Side-chain replacements in a minibinder against rubredoxin

The target was rubredoxin from Actinomycetota.

Target sequence: MKLKHICEVCGREDILTPKEAFDAGWDYPPEMGTFGIVSQRTCPNCPINKTVWWKIAVEHKSPSTLPDEDKAVIERILHEPESILVDE

Starting binder sequence: GPRVRPGPPRRRGDYRVRGYFVEEDDGRRFLVIHAALPTRSRVFEVDIPEDIEEPTDADIDRIIDRNRARIERLLRQ

Predicted structure:
Amino acid sequence: MKLKHICEVCGREDILTPKEAFDAGWDYPPEMGTFGIVSQRTCPNCPINKTVWWKIAVEHKSPSTLPDEDKAVIERILHEPESILVDE
Amino acid sequence: GPRVRPGPPRRRGDYRVRGYFVEEDDGRRFLVIHAALPTRSRVFEVDIPEDIEEPTDADIDRIIDRNRARIERLLRQ
Repeated sequence: MKLKHICEVCGREDILTPKEAFDAGWDYPPEMGTFGIVSQRTCPNCPINKTVWWKIAVEHKSPSTLPDEDKAVIERILHEPESILVDE
Repeated sequence: GPRVRPGPPRRRGDYRVRGYFVEEDDGRRFLVIHAALPTRSRVFEVDIPEDIEEPTDADIDRIIDRNRARIERLLRQ
């Protein structure tokens, strides 16, 4: 199944299966998979230390203190897979 | 705030792995190991040997390789 992979950091988009995305170098942060098996990923050019997950889990920031673009990322992730389906 | 230096991304058979050097404001230093399959990933922190101030890419690779069994166990879970 192909999904719209949207880089959390830079906004790059690719329509890929999970295996294609993995082979191309897309990563997703740990624990974001708890929103679904198709959790948001970073493109090959962006490391996971730039993600919302890193800010919360590693830097221990409260979600309520994050800037609006990070909150928008969270909102998109919470609506996966519907937010990234391509057959609509 | 903390200083983070991503190490090189590596492929190890079926999974990918990357170490991230972290130095916190208080001088604490550790490596975050991120290991990934296409549908899941795992992360954990490991100590950096005391005699290494800032690990090279080769040091990061060596630390990751020392943790291979742990990585593989976590990815199977």

Every structure and every effect on binding described here came from computation, not from experiment.

Trial 1 made the binder replacements P6→W/T39→A. P6, on the first strand, lay against target P47, and the backbone of loop residue T39 hydrogen-bonded to target Y28. The calculation disfavored the pair. W6 reached target N49 as well as P47, but A39 lost the hydrogen bond and only grazed target T34. The extra aromatic surface may not have made up for a shifted loop. The starting sequence remained the working design.

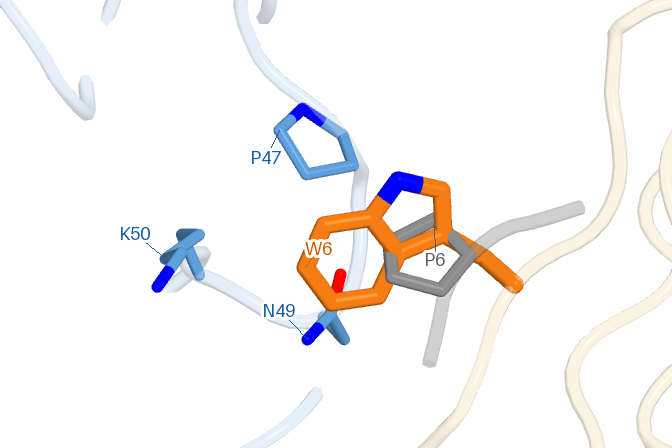
P6→W near target P47, N49 and K50, with the old side chain gray, the new one orange and target residues blue. Each close-up shows one of several predicted models, with close polar atoms joined by dashes; the text goes by what most predictions agree on, which may be fewer bonds.

Trial 2 combined R16→Y/L37→V/R40→L. On the third strand, R16 hydrogen-bonded to the backbone of target F22 and W26, rested on F22 and G25, and formed a salt bridge with D27. L37 brushed target F22, and the backbone of R40 bonded to target Y28. This variant was disfavored. Y16 kept only the F22 packing, V37 still brushed F22, and L40 lost the Y28 bond, although binder S41 gained one to target D27. Tyrosine lacks arginine's charge and multiple hydrogen-bond donors, which probably contributed.

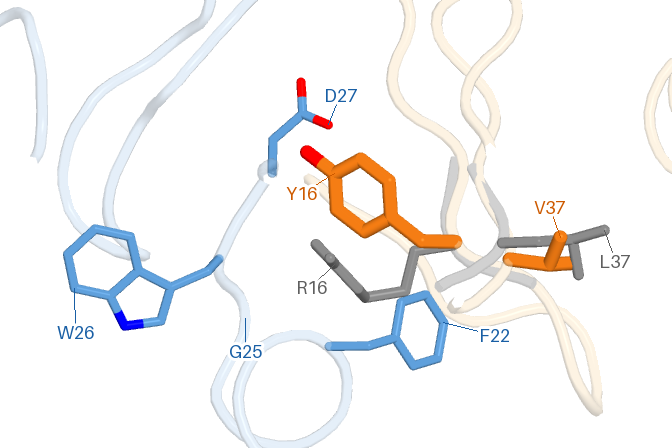
R16→Y and L37→V with target F22, G25, W26 and D27.

Trial 3 introduced P38→G/S41→T. Loop residue P38 sat on target F22, while S41, on the fifth strand, touched target Y28 and hydrogen-bonded to its backbone. The calculation strongly disfavored the variant and could not place it reliably on the target. Glycine may have loosened the loop, or threonine's extra methyl may have crowded the interface.

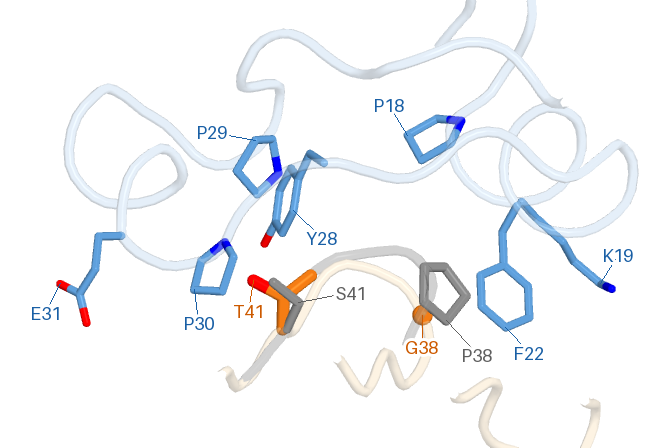
S41→T and P38→G laid onto the earlier design's pose, near target F22, Y28, P29 and P30.

In trial 4 the replacements were A36→V/R68→A. A36, on the fourth strand, only skimmed target F22 and D27, and R68, in the helix, had no lasting contact with the target. The pair was favored and became the working design. V36 now packed against F22, while A68 stayed out of contact. A slightly larger hydrophobic group plausibly filled space beside the aromatic ring, though neither replacement was tested alone.

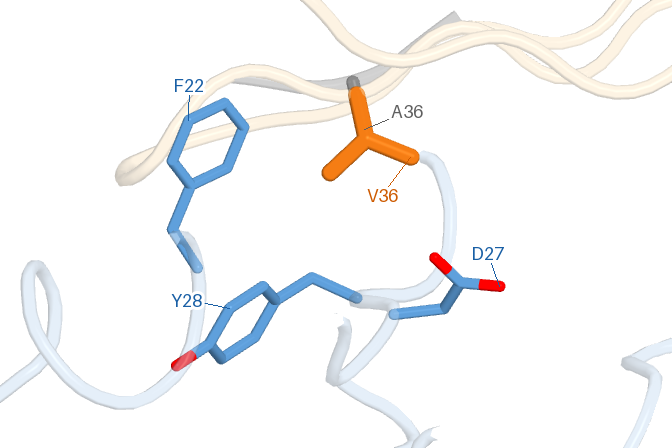
A36→V beside target F22, D27 and Y28.

Trial 5 tested H34→L/V36→R/S41→T. H34, on the fourth strand, lay against target D27 and I48 and hydrogen-bonded to the Y28 backbone. V36 covered target F22, and S41 now bonded to the backbone of target Y28 and P29. The set was strongly disfavored. L34 kept the packing, but both it and T41 lacked the hydrogen bonds, and R36 left F22 for D27. Binder R16 and Y20 also lost some contacts. The damage probably had several sources.

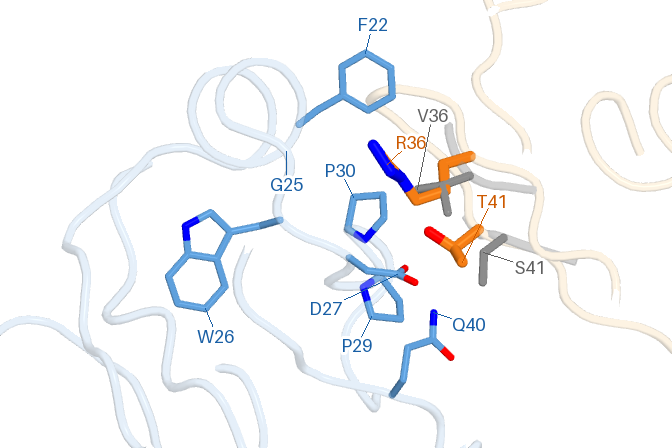
S41→T and V36→R near target F22, D27, P29, P30 and Q40.

Trial 6 applied P6→K/R11→K/H34→R. P6 touched target P47, R11 on the second strand touched target F22, and H34 lay on target D27 and I48 while bonding to Y28. The calculation strongly disfavored this combination, and no dependable complex emerged. Arginine might seem suited to the acidic D27, but it may have been too long for this site.

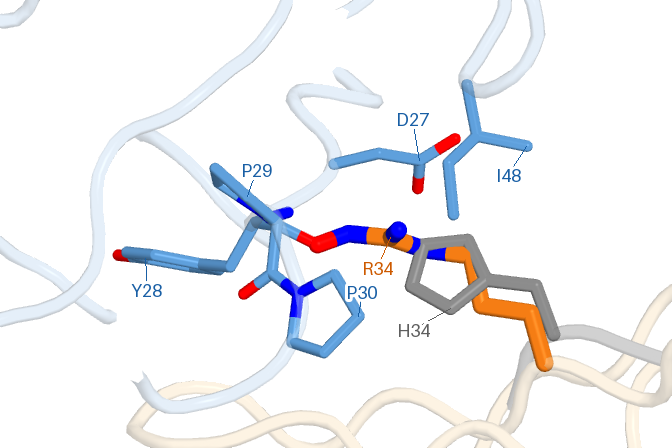
H34→R among target D27, Y28, P29, P30 and I48.

Trial 7 paired R18→W/S41→G. R18, on the third strand, made only glancing contact with target P47, whereas S41 bonded to the backbone of target Y28 and P29. The result was strongly disfavored, with the binder's position left uncertain. Glycine removed the serine hydroxyl and tryptophan added a bulky ring, and either could have been responsible.

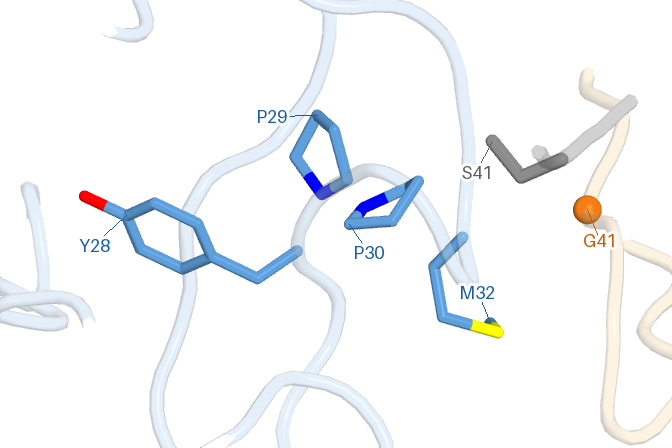
S41→G near target Y28, P29, P30 and M32.

Trial 8 made Y20→W/P38→Y. Y20, on the third strand, nestled against target P47, I48, N49 and W54 and hydrogen-bonded to the I48 backbone. P38 rested on target F22. The calculation strongly disfavored the pair and found no trustworthy binding arrangement. Both new side chains were larger, and tryptophan may have been unable to match tyrosine's combination of shape and hydrogen bonding.

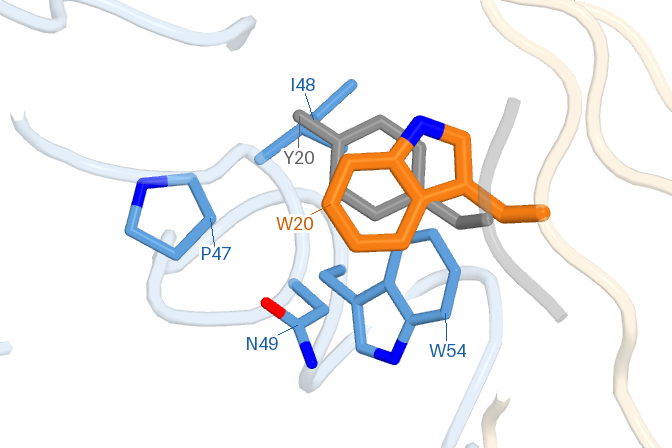
Y20→W with target P47, I48, N49 and W54.

Trial 9 brought together Y15→W/P38→M/S41→I. Y15 lightly touched target F22, P38 packed against it, and S41 bonded to the backbone of target Y28 and P29. This variant was strongly disfavored. M38 reached target K19 as well as F22, but W15 made no lasting contact and binder R11 came off F22. I41, having no hydroxyl, merely brushed target Y28, P30 and Q40. The added hydrophobic bulk apparently did not repay these losses.

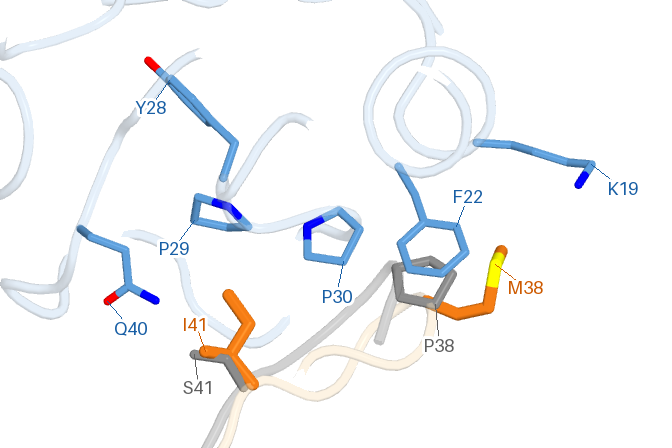
S41→I and P38→M near target K19, F22, Y28, P30 and Q40.

Trial 10 used H34→L/L37→R. H34 packed on target D27 and I48 and bonded to the Y28 backbone, while L37 grazed target F22 and Y28. The calculation strongly disfavored the pair. L34 again kept the packing without the hydrogen bond, and R37 only grazed F22. A purely hydrophobic group may sit poorly beside the charged D27, although arginine at 37 could also have been costly.

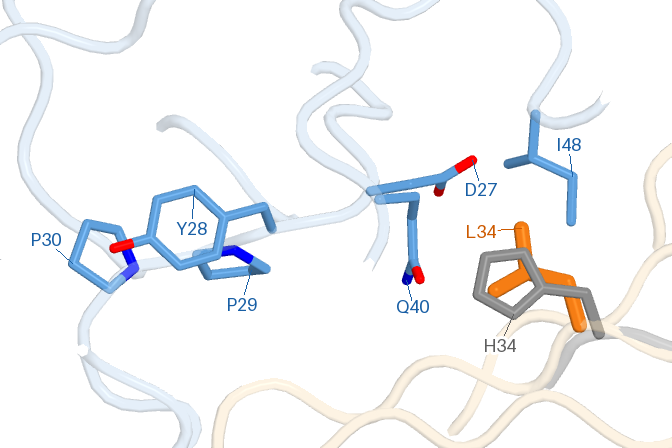
H34→L near target D27, Y28, Q40 and I48.

Trial 11 made E24→R/D26→S/E50→A. None of these acidic binder residues, E24 on the third strand and the others in loops, touched the target consistently. The set was favored and was carried into the working design. R24 hydrogen-bonded to the backbone of target V58, and binder P2 settled against target E59, while S26 and A50 made no stable contact. The new bond may have helped, as may removing negative charge from a binder facing an acidic target.

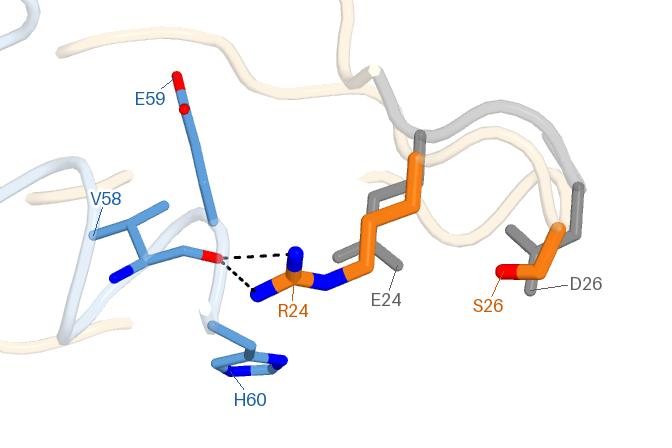
E24→R and D26→S near target V58, E59 and H60.

Trial 12 examined Y20→S/R24→H/R40→Y. Y20 filled the site formed by target P47, I48, N49 and W54, R24 bonded to target V58, and R40 now just skimmed target P29 and E31. The variant was strongly disfavored. S20 retained only W54, while H24 and Y40 made faint contact with target H60 and Y28, respectively. The backbone of binder P38 gained a bond to Y28, but losing the tyrosine's packing and the hydrogen bonds from positions 20 and 24 probably outweighed it.

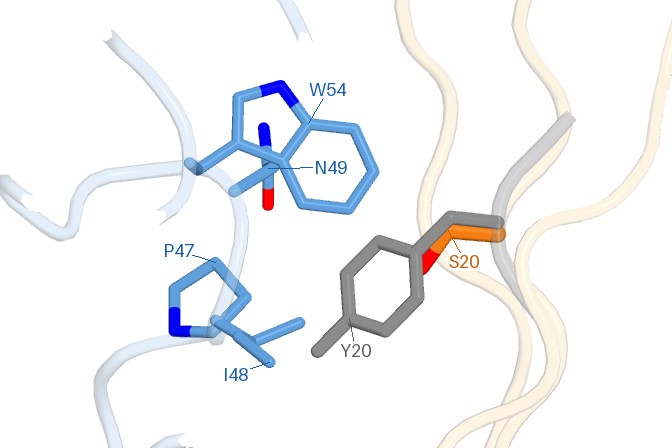
Y20→S with target P47, I48, N49 and W54.

Trial 13 tried Y20→F/P38→V. Y20 bonded to the backbone of target I48 amid its packing contacts, and P38 lay on target F22. The calculation strongly disfavored the pair and gave no reliable placement. Phenylalanine lacks only tyrosine's hydroxyl, which suggests that this group mattered, but the simultaneous loss of the loop proline prevented a firm conclusion.

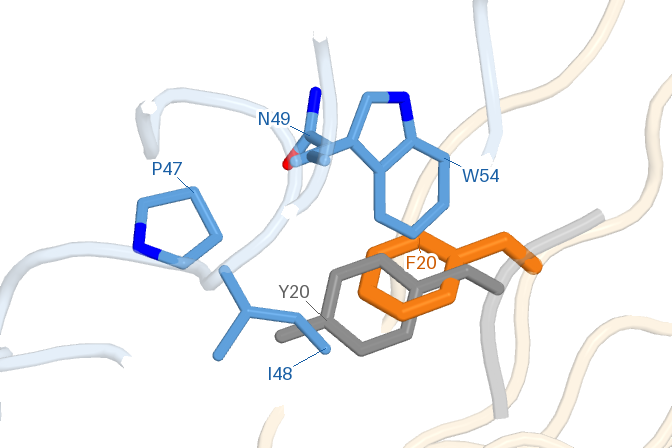
Y20→F laid onto the earlier design's pose, with target P47, I48, N49 and W54.

Trial 14 made H34→N/I48→V. In the current model H34 hydrogen-bonded to target D27 and Q40 and packed on target D27 and I48. The binder's own I48, in a loop, had no regular contact with the target. The pair was favored, giving a new working design. N34 kept only the packing on target I48, and binder V48 remained out of contact, so the contacts did not explain the gain. A compact polar residue may simply have fitted better at 34.

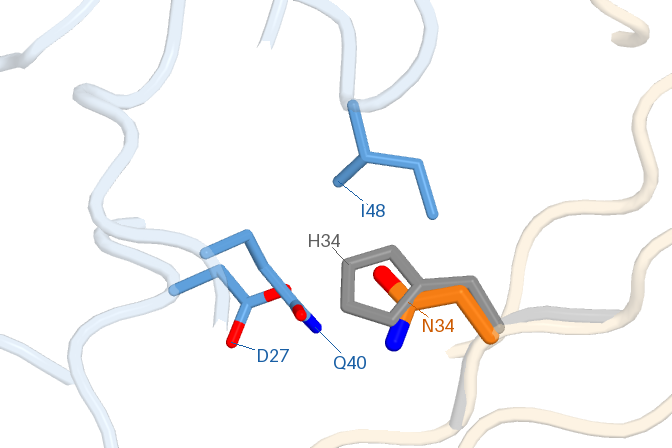
H34→N beside target D27, Q40 and I48.

Trial 15 combined V4→L/R16→Y/N34→R. V4, on the first strand, lay against target N49 and W54. R16 packed on target F22 and G25 and bonded to their backbone and that of W26, and N34 touched target I48. The set was strongly disfavored, and the complex could not be modelled with confidence. Removing arginine's hydrogen-bond donors at 16 and enlarging the other side chains were all plausible causes.

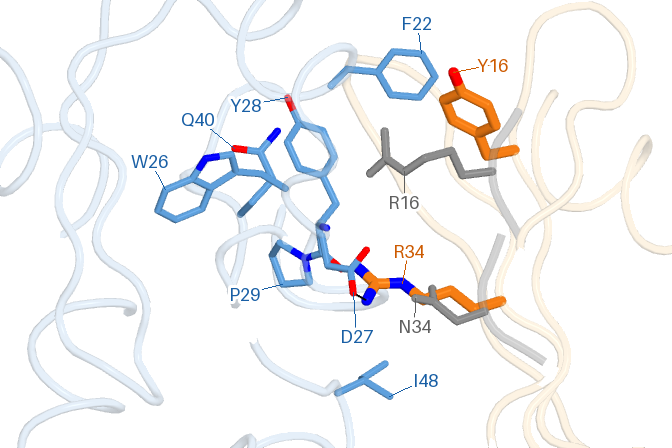
N34→R and R16→Y near target F22, W26, D27, Q40 and I48.

Trial 16 introduced R18→T/Y20→H. R18 brushed target P47, while Y20 contacted target P47, I48, N49 and W54 and bonded to the I48 backbone. The calculation strongly disfavored the variant. T18 drifted out of contact, and the shorter H20 lost both P47 and the hydrogen bond. Binder R16 also lost its bond to target G25. New bonds from binder R24 to target H60 and from N34 to target D27 and Q40 apparently did not compensate.

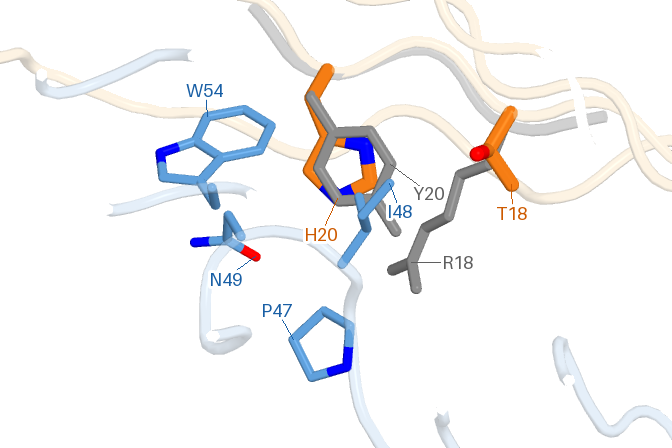
Y20→H and R18→T near target P47, I48, N49 and W54.

Trial 17 tested N34→Q/R40→S. N34 rested on target I48, and R40 by now packed against target E31 and formed a salt bridge with it. This pair was strongly disfavored. Q34 kept I48 and added a hydrogen bond to target D27, and binder R11 regained target F22, but S40 lost contact. The missing salt bridge was a likely cost, and glutamine's extra length may have been another.

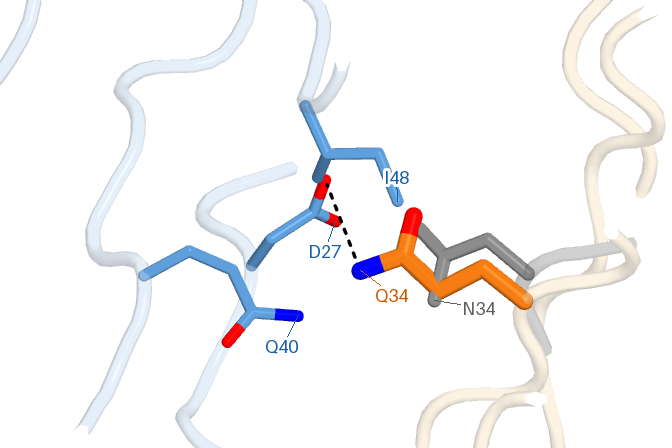
N34→Q beside target D27, Q40 and I48.

Trial 18 made V32→I/V43→N. V32, on the fourth strand, packed on target W54, and V43, on the fifth, on target W53. The calculation strongly disfavored the pair and left the binding arrangement unresolved. Isoleucine may have crowded one tryptophan, while polar asparagine was probably a poor partner for the other.

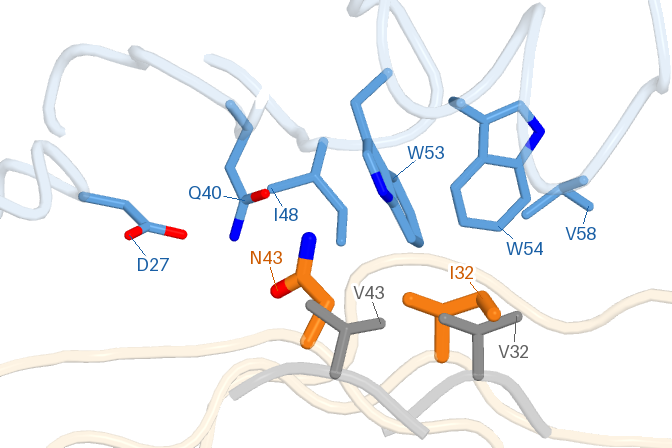
V32→I and V43→N laid onto the earlier design's pose, near target I48, W53, W54 and V58.

The best design overall was the one from trial 14, carrying E24→R/D26→S/H34→N/A36→V/I48→V/E50→A/R68→A. The calculation strongly favored it over the start and modelled its interface with confidence.

Final binder sequence: GPRVRPGPPRRRGDYRVRGYFVERDSGRRFLVINAVLPTRSRVFEVDVPADIEEPTDADIDRIIDRNAARIERLLRQ

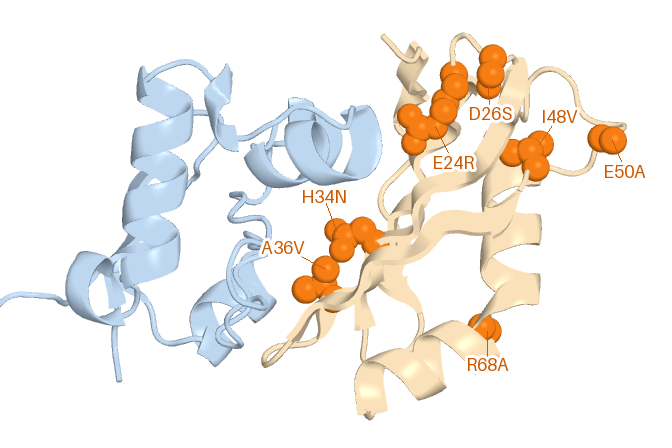
The whole final complex, with the target pale blue, the binder pale orange and side chains that differ from the start as orange spheres.

Because replacements always came in groups, preferences at single positions remained inferences. The predictions favored tyrosine at binder position 20, packed against target P47, I48, N49 and W54 and bonded to the I48 backbone. Small hydrophobic residues covered the target's aromatic rings, with V4, V22 and V32 on W54, V43 on W53, and V36 and P38 on F22.

Among polar positions, the predictions favored binder arginines at 16 for the target backbone at F22, G25 and W26, at 24 for the V58 backbone, and at 40 for E31. Compact polar residues suited the region near target D27, Q40 and I48, where binder N34 packed on I48 and S41 bonded to D27 and Q40. Less negative charge on the binder also accompanied a predicted gain. The changes to avoid, on this evidence, were replacing binder Y20, P38 or S41, putting leucine or a long side chain at 34, and trading the arginines' polar contacts for packing alone.